# Mutations in a minibinder against a muskelin N-terminal domain-containing protein

The target was a muskelin N-terminal domain-containing protein from Bilateria, possibly a single domain of it.

Target sequence: WHLGGSDYSAESRALSYTVYKWSSYSSTYLPENILVDKPNDQSSRWSSESNYPPQFLILKLERPAIVQNITYGKYEKTHVCNLKKFKVFGGMSEENMTELLSSGLKNDFNKETFTLKHKIDEQMFPCRFIKIVPLMSWGPSFNFSIWYIELHGVEDPDVVQPCLNWYSKVSLF

Starting binder sequence: MSEKKRAKLQAQAQDLLKNAARFLKRVAAEAGSSSEEEAEENREILKQVLEELKDIMREMKKR

This is the structural model for those sequences.
């Protein structure tokens, strides 16, 4: 670990989170099911009640972090409820979030990792909350499902605290 | 397990059928404008629905 070289020595790691809020869920497909990667279990997923907006999950990080990547785990077969289009938002509060990604999953069964926006005007910004907003499933008119989510990034206080200090000053203006 | 798990599987089947019914209503509403590509996609969607329903029903019969 090198404090003077934090950009090069900051370690990206899996970030711990809980499922904090959700728009809806259907049947036994509870929001917390996304915490466990069980690709051979069709029921180990969150499913929204419908495809009518708004549909979302809000994840709360255990600690503030610079969130660099999101990984979607999938069911072992193609599925009509997999996300063809989605957005990811992040920020320090539910009320003040920035769009970090607008993308979609391939219609297959392979995990996919996406880089999230983590800079604004060359300044890294921290998140305590990540919001996932499904917009379209691969089966038109089907509800949305997510089987598994990993988040990766930097939570080292020496890296994150300066970003928190900056963020709190600009957000309170 | 038995009764609680059976109720959960029944709820999963009902959820699947509800969403399939909504899908079929959309297909019917678009029947006059569907292309050959859309028809093939719809058949694949129905195949996935039927396979999942079959799996749920199979699980309900185990005990």
């Amino acid at each position: 670990w090198h404090l003077g070289g934090s950009d090069y020595s900051a370690e990206s790691r899996a970030l711990s989170y809980t499922v904090y809020k959700w728009s809806s869920y259907s049947s036994t497909y509870l929001p917390e099911n996304i915490l466990v990667d069980k690709p051979n279990d069709q029921s180990s997923r969150w499913s929204s009640e419908s495809n009518y907006p708004p549909q979302f999950l809000i994840l709360k990080l255990e600690r503030p972090a610079i969130v660099q990547n999101i990984t979607y785990g999938k069911y072992e077969k193609t599925h009509v409820c997999n996300l063809k289009k989605f957005k990811v938002f992040g920020g320090m509060s539910e009320e003040n979030m920035t769009e970090l990604l607008s993308s979609g999953l391939k219609n297959d069964f392979n995990k996919e990792t996406f880089t999230l926006k983590h800079k604004i005007d060359e300044q890294m910004f921290p998140c305590r909350f990540i919001k996932i907003v499904p917009l379209m499933s691969w089966g038109p008119s089907f509800n949305f499902s997510i089987w598994y989510i990993e988040l990766h990034g930097v939570e080292d206080p020496d890296v994150v605290q300066p970003c928190l200090n900056w963020y709190s000053k600009v957000s309170l203006f | 397990m038995s009764e609680k798990k059976r109720a959960k599987l029944q709820a999963q089947a009902q959820d699947l059928l509800k969403n399939a019914a909504r899908f079929l209503k959309r297909v019917a509403a678009e029947a006059g404008s569907s292309s050959e590509e859309e028809a093939e996609e719809n058949r694949e969607i129905l195949k996935q629905v039927l396979e999942e329903l079959k799996d749920i029903m199979r699980e309900m019969k185990k005990r």

All structures and changes in binding reported here were computed, not measured.

## L16M

L16, on helix 1 of the binder, had no stable contact with the target. With L16M applied, predicted binding was enhanced, and the mutation was kept. M16 grazed target H79, V80 and F142, suggesting that the longer, flexible side chain could just reach this largely nonpolar patch.

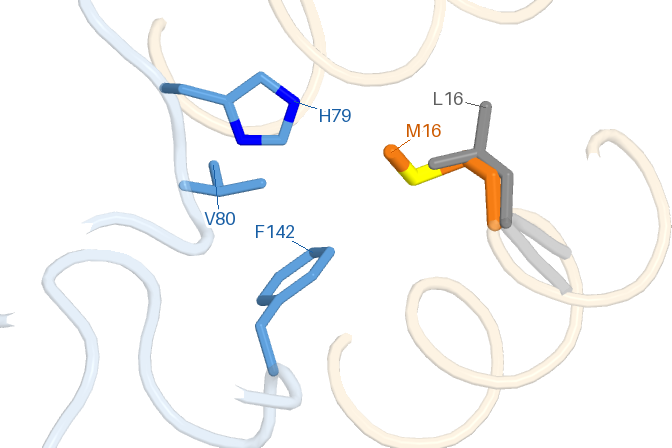
L16M near target H79, V80 and F142, with the old side chain in gray, the new one in orange and target residues in blue. Here and below, any dashes link polar atoms that lie close in one sampled model; the text follows the consensus of the predictions, so the two can differ.

## A11L/V49A

Binder A11 (helix 1) brushed target S27, and V49 (helix 2) rested against target F142. Introducing A11L/V49A increased the predicted affinity, and both were carried forward. L11 hydrogen-bonded to S27 through its own backbone, A49 still touched F142, and M16 settled against that ring. The smaller alanine may have made room, although neither mutation was tested alone.

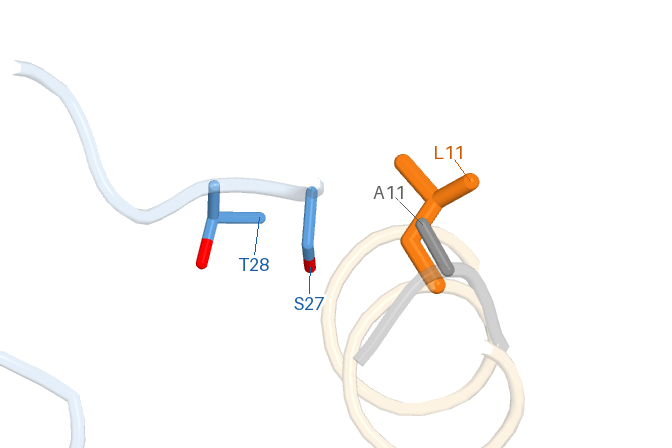
A11L beside target S27 and T28.

## A20I/I45T/E52N

Binder A20 (helix 1) grazed target F142. On helix 2, I45 lay against target V80, G139 and F142, while E52 touched Q42, formed a salt bridge with R45 and hydrogen-bonded to H79. Introduced into the best design so far, A20I/I45T/E52N produced a computed gain in binding and was retained.

I20 now leaned on F142, and T45 exchanged V80 for P140. N52 lost the salt bridge but lay against H79 and hydrogen-bonded to the backbone of T78 and V80. Fuller burial of F142 and an amide matched to exposed loop backbone could both have contributed.

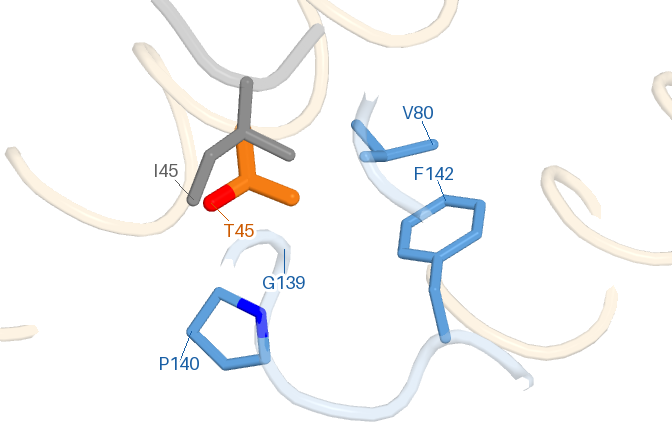
I45T with target V80, G139, P140 and F142.

## Q12G/R26M

On helix 1, binder Q12 hydrogen-bonded to target T28, Q42 and S43 and lay against Y29, while R26 hydrogen-bonded to target S141. With Q12G/R26M present, the modelled hold on the target loosened, and the variant was dropped. G12 only skimmed S27 and Y29, and M26 only skimmed P140 and S141. Both positions lost their hydrogen bonds, so either could have been responsible.

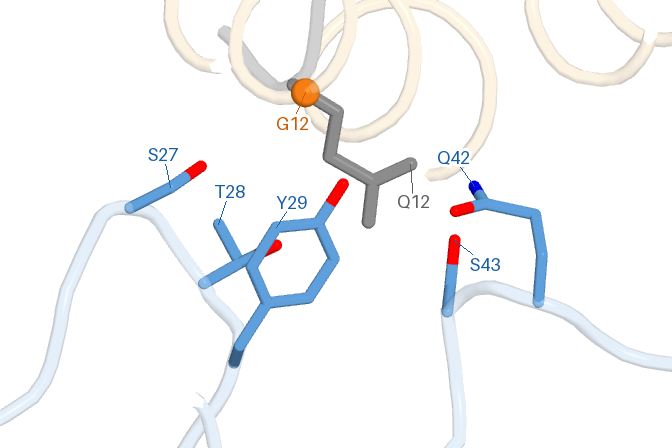
Q12G with target S27, T28, Y29, Q42 and S43.

## N19Q/I56L

Binder N19 (helix 1) touched target F142 and hydrogen-bonded to N143, and I56 (helix 2) touched target Q42. With N19Q/I56L applied, predicted binding was roughly maintained, and neither was adopted. Q19 contacted F142 and N143, bonding to the latter's backbone, and L56 still met Q42. These conservative replacements apparently did the same jobs.

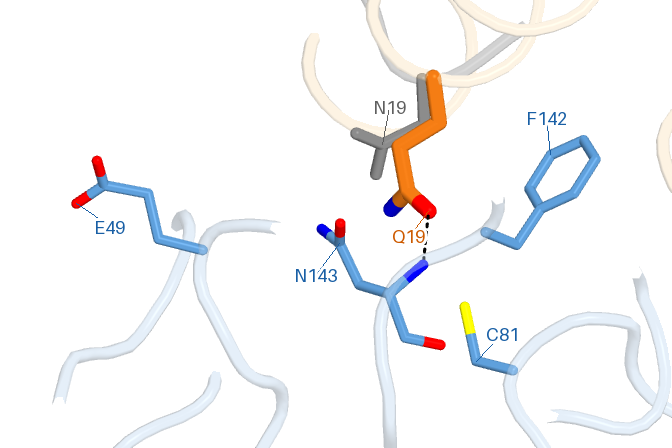
N19Q with target E49, C81, F142 and N143.

## Q48M/N52Q

Binder Q48 (helix 2) lay against target T78 and V80 and hydrogen-bonded to the T78 backbone, while N52 bonded to the backbone of both. Introducing Q48M/N52Q decreased the predicted affinity, and the pair was discarded. M48 covered T78, H79 and V80 without hydrogen bonding. Q52 bonded to H79 and the T78 backbone but no longer to V80, perhaps because the longer amide fitted the loop less well.

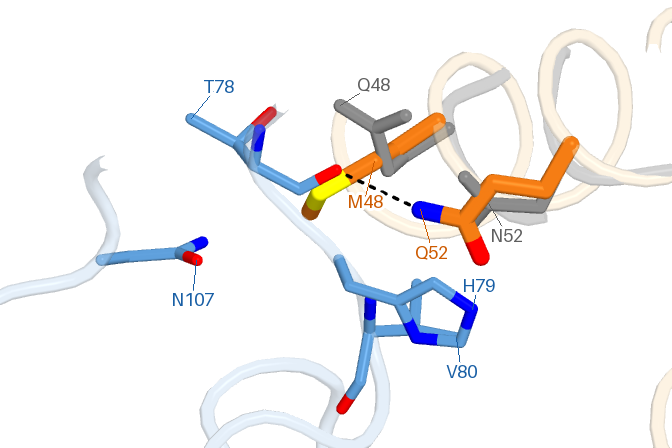
Q48M and N52Q with target T78, H79, V80 and N107.

## N19Q/Q48V/E51D

Binder N19 engaged target F142 and N143, Q48 engaged target T78 and V80, and E51 (helix 2) had no lasting partner. Added to the best design so far, N19Q/Q48V/E51D produced no net change in computed binding and was not kept. Q19 retained both partners, V48 lay against T78, H79 and V80, and D51 formed a salt bridge with target K77. Gains may have been offset by losses, including the salt bridge between binder K18 and target E49.

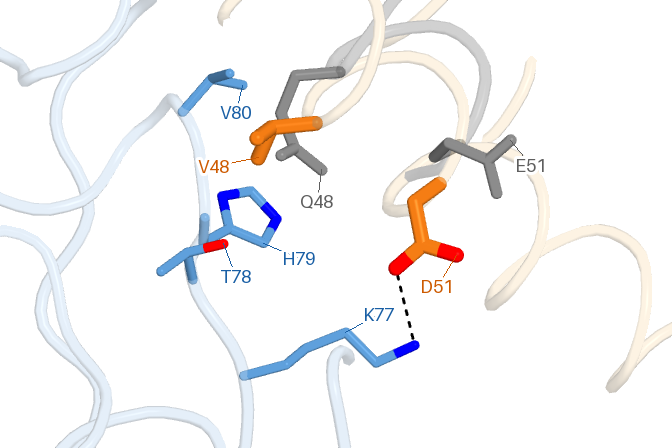
Q48V and E51D with target K77, T78, H79 and V80.

## N19Q/Q48V/R58D

Here the mutations at N19 and Q48 were combined with one at binder R58 (helix 2), whose positive charge lay near that of target K77. With N19Q/Q48V/R58D present, the binder's hold was expected to stay about the same, and the variant was set aside. Q19 and V48 made the same contacts as before, and D58 found no stable partner. Any repulsion from K77 may therefore have been minor.

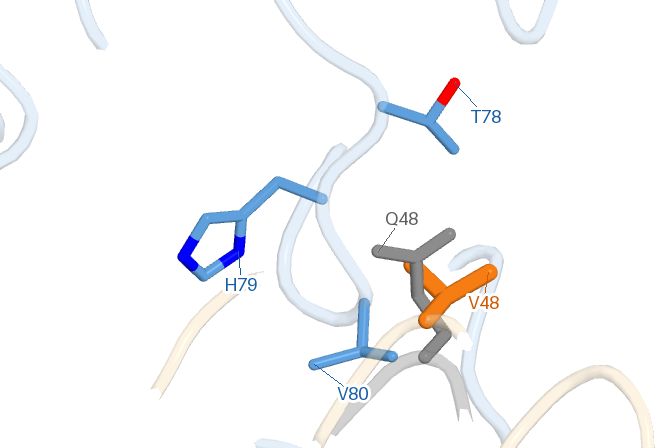
Q48V with target T78, H79 and V80.

## N19Q/R26M

Binder N19 contacted target F142 and N143, and R26 hydrogen-bonded to target S141. With N19Q/R26M applied, predicted binding was essentially maintained, and the best design so far stood. M26 rested on target P140, as did binder F23, while binder R22 bonded to N143 and the S141 backbone. These contacts may have compensated for R26, which shifted suspicion for the earlier Q12G/R26M result toward Q12G.

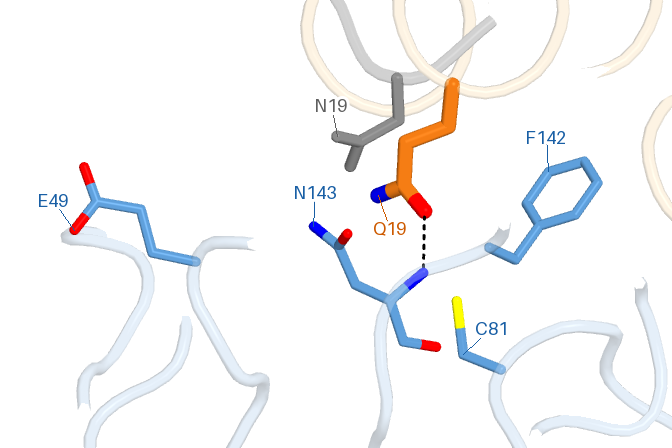
N19Q with target E49, C81, F142 and N143.

## K18Y/Q48S/N52R

Binder K18 (helix 1) formed a salt bridge with target E49, while Q48 and N52 held the target's T78–V80 loop. Introducing K18Y/Q48S/N52R greatly decreased the predicted affinity, and the variant was rejected. The complex could not be modelled reliably, so contacts offered no explanation. A bulky arginine may have been unable to replace N52 against the loop, but the three effects could not be separated.

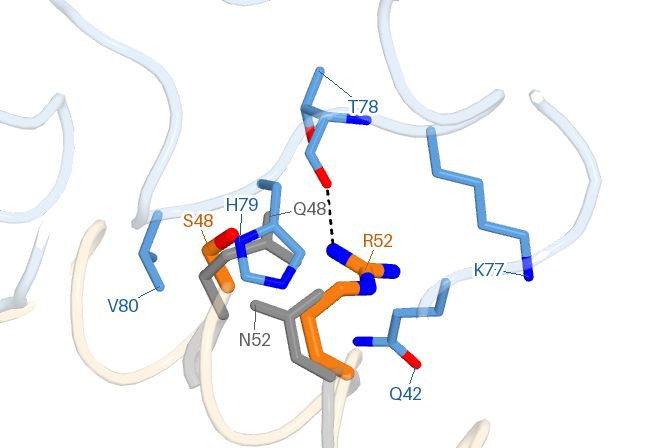
N52R and Q48S with target Q42, K77, T78, H79 and V80.

## K8R/E59F

Binder K8 (helix 1) touched target T28, and E59 (helix 2) had no persistent contact. In the best design so far, K8R/E59F produced a loss in computed binding and was not retained. R8 still touched T28 and F59 reached target Q42, while binder L11 lost its bond to S27 and Q12 its close fit against T28. Similar losses occurred in neutral variants, so the contacts did not clearly explain the result.

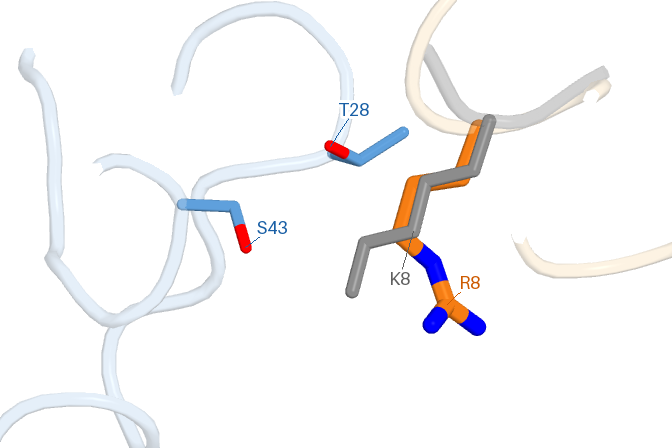
K8R with target T28 and S43.

## N19Q

Binder N19, which touched target F142 and bonded to N143, was next mutated alone. With N19Q present, the modelled hold stayed about level, and asparagine was kept. Q19 again contacted F142 and bonded to the N143 backbone, suggesting that either amide suited this site.

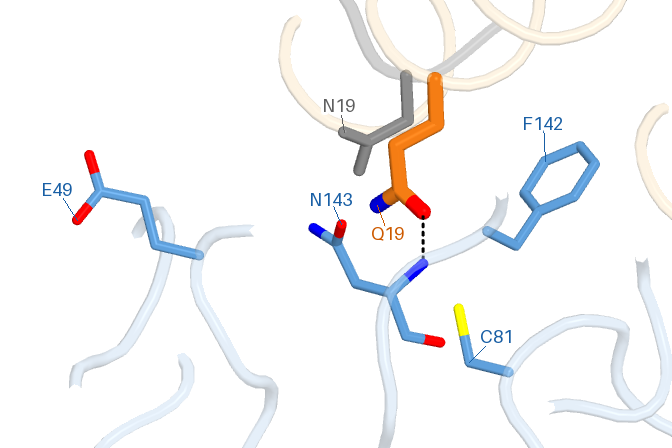
N19Q with target E49, C81, F142 and N143.

## K18R/N19Q/Q48M

Binder K18 paired with target E49, N19 with F142 and N143, and Q48 with T78 and V80. With K18R/N19Q/Q48M applied, predicted binding was about unchanged, and none was carried forward. R18 made no stable contact, Q19 behaved as before, and M48 spanned T78, H79 and V80. The K18 salt bridge thus seemed dispensable, and nonpolar contact at position 48 appeared able to replace the hydrogen bond.

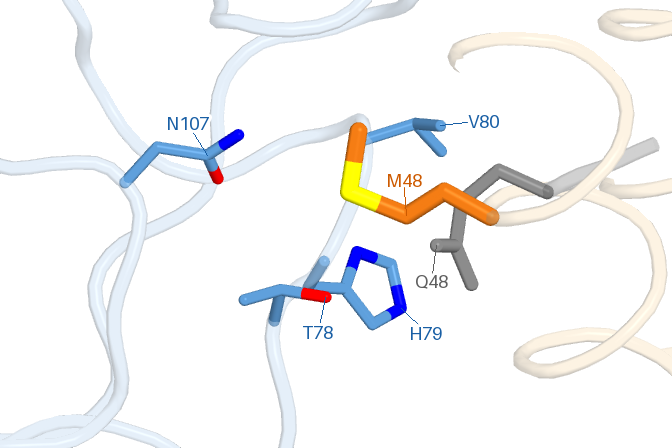
Q48M with target T78, H79, V80 and N107.

## Q12G

Binder Q12 hydrogen-bonded to target T28, Q42 and S43 and lay against Y29. Introducing Q12G alone decreased the predicted affinity, and glutamine was retained. G12 merely brushed S27 and Y29. The likely cause was the loss of a side chain bridging two target loops, although glycine may also have destabilized the helix.

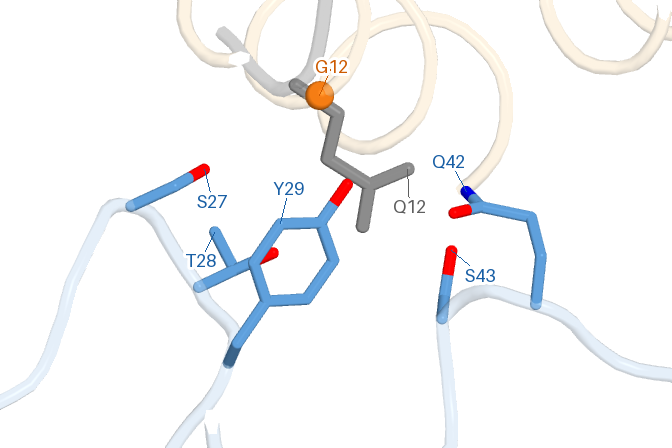
Q12G with target S27, T28, Y29, Q42 and S43.

## K18R/Q48M/N52E

Binder K18 paired with target E49, and Q48 and N52 bonded to the backbone of the target's T78–V80 loop. Introduced into the best design so far, K18R/Q48M/N52E produced a large loss in computed binding and was rejected. R18 had no stable partner, and M48 again covered the loop. E52 regained its original contacts with Q42, R45 and H79 but made no backbone hydrogen bonds. Because K18R and Q48M had been tolerated alongside N19Q, N52E was the probable cause: unlike asparagine, a charged glutamate cannot donate a hydrogen bond to a backbone carbonyl.

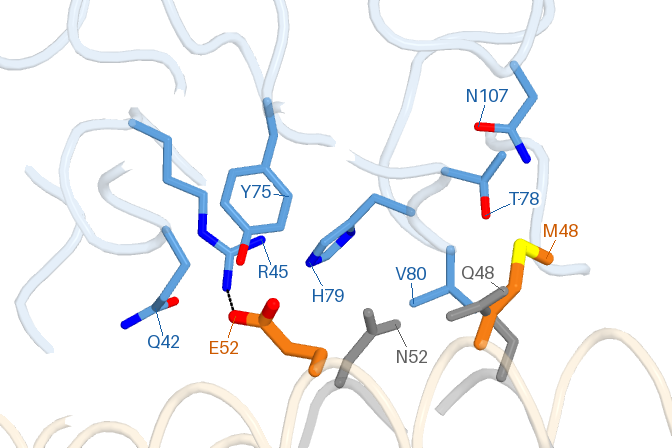
N52E and Q48M with target Q42, R45, Y75, T78, H79, V80 and N107.

## L11T/D15S/N19S

Along helix 1, binder L11 contacted target S27 and T28, D15 touched S27 and bonded to S26, and N19 touched F142 and bonded to N143. With L11T/D15S/N19S present, the predicted hold loosened, and the variant was discarded. T11 only grazed S27, S15 only grazed S26, and S19 kept F142 but lost N143. The smaller side chains probably fell short of their partners, though their separate effects were unresolved.

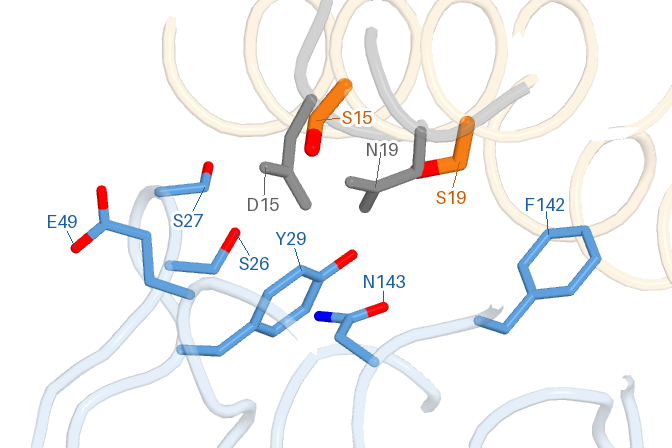
N19S and D15S with target S26, S27, Y29, E49, F142 and N143.

## Final design and target preferences

The best design overall carried A11L/L16M/A20I/I45T/V49A/E52N. It was predicted to bind far better than the starting design, with a confidently modelled interface.

Final binder sequence: MSEKKRAKLQLQAQDMLKNIARFLKRVAAEAGSSSEEEAEENRETLKQALENLKDIMREMKKR

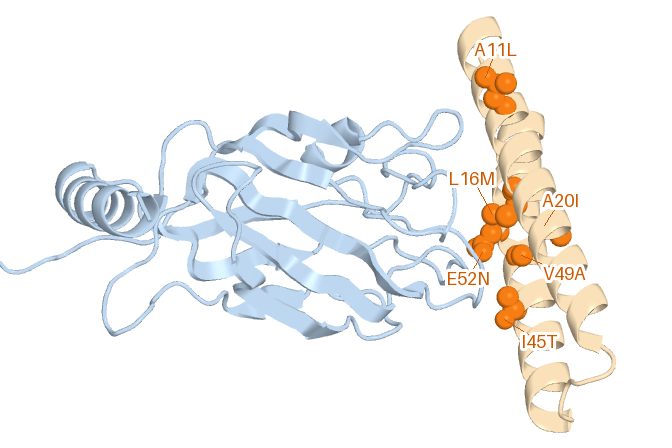
The final complex, with the target in pale blue, the binder in pale orange and side chains that differ from the start as orange spheres.

The predictions favored two amides set against the target's loops: binder Q12, bridging T28, Q42 and S43, and binder N52, bonding to the backbone of T78 and V80. Around target F142, they favored nonpolar contact from binder I20, F23 and the small A49, with T45 alongside, M16 nearby and either asparagine or glutamine at position 19. Binder L11 and D15 covered the target's S26–T28 stretch. Position 48 accepted glutamine, methionine or valine, and variants that altered charge pairing with target E49 or K77 showed no predicted benefit.

The predictions disfavored glycine at binder position 12, the joint shortening of positions 11, 15 and 19, and the K8R/E59F pair. Every variant that replaced N52 with a longer or charged residue was also predicted to bind worse, although each carried other mutations.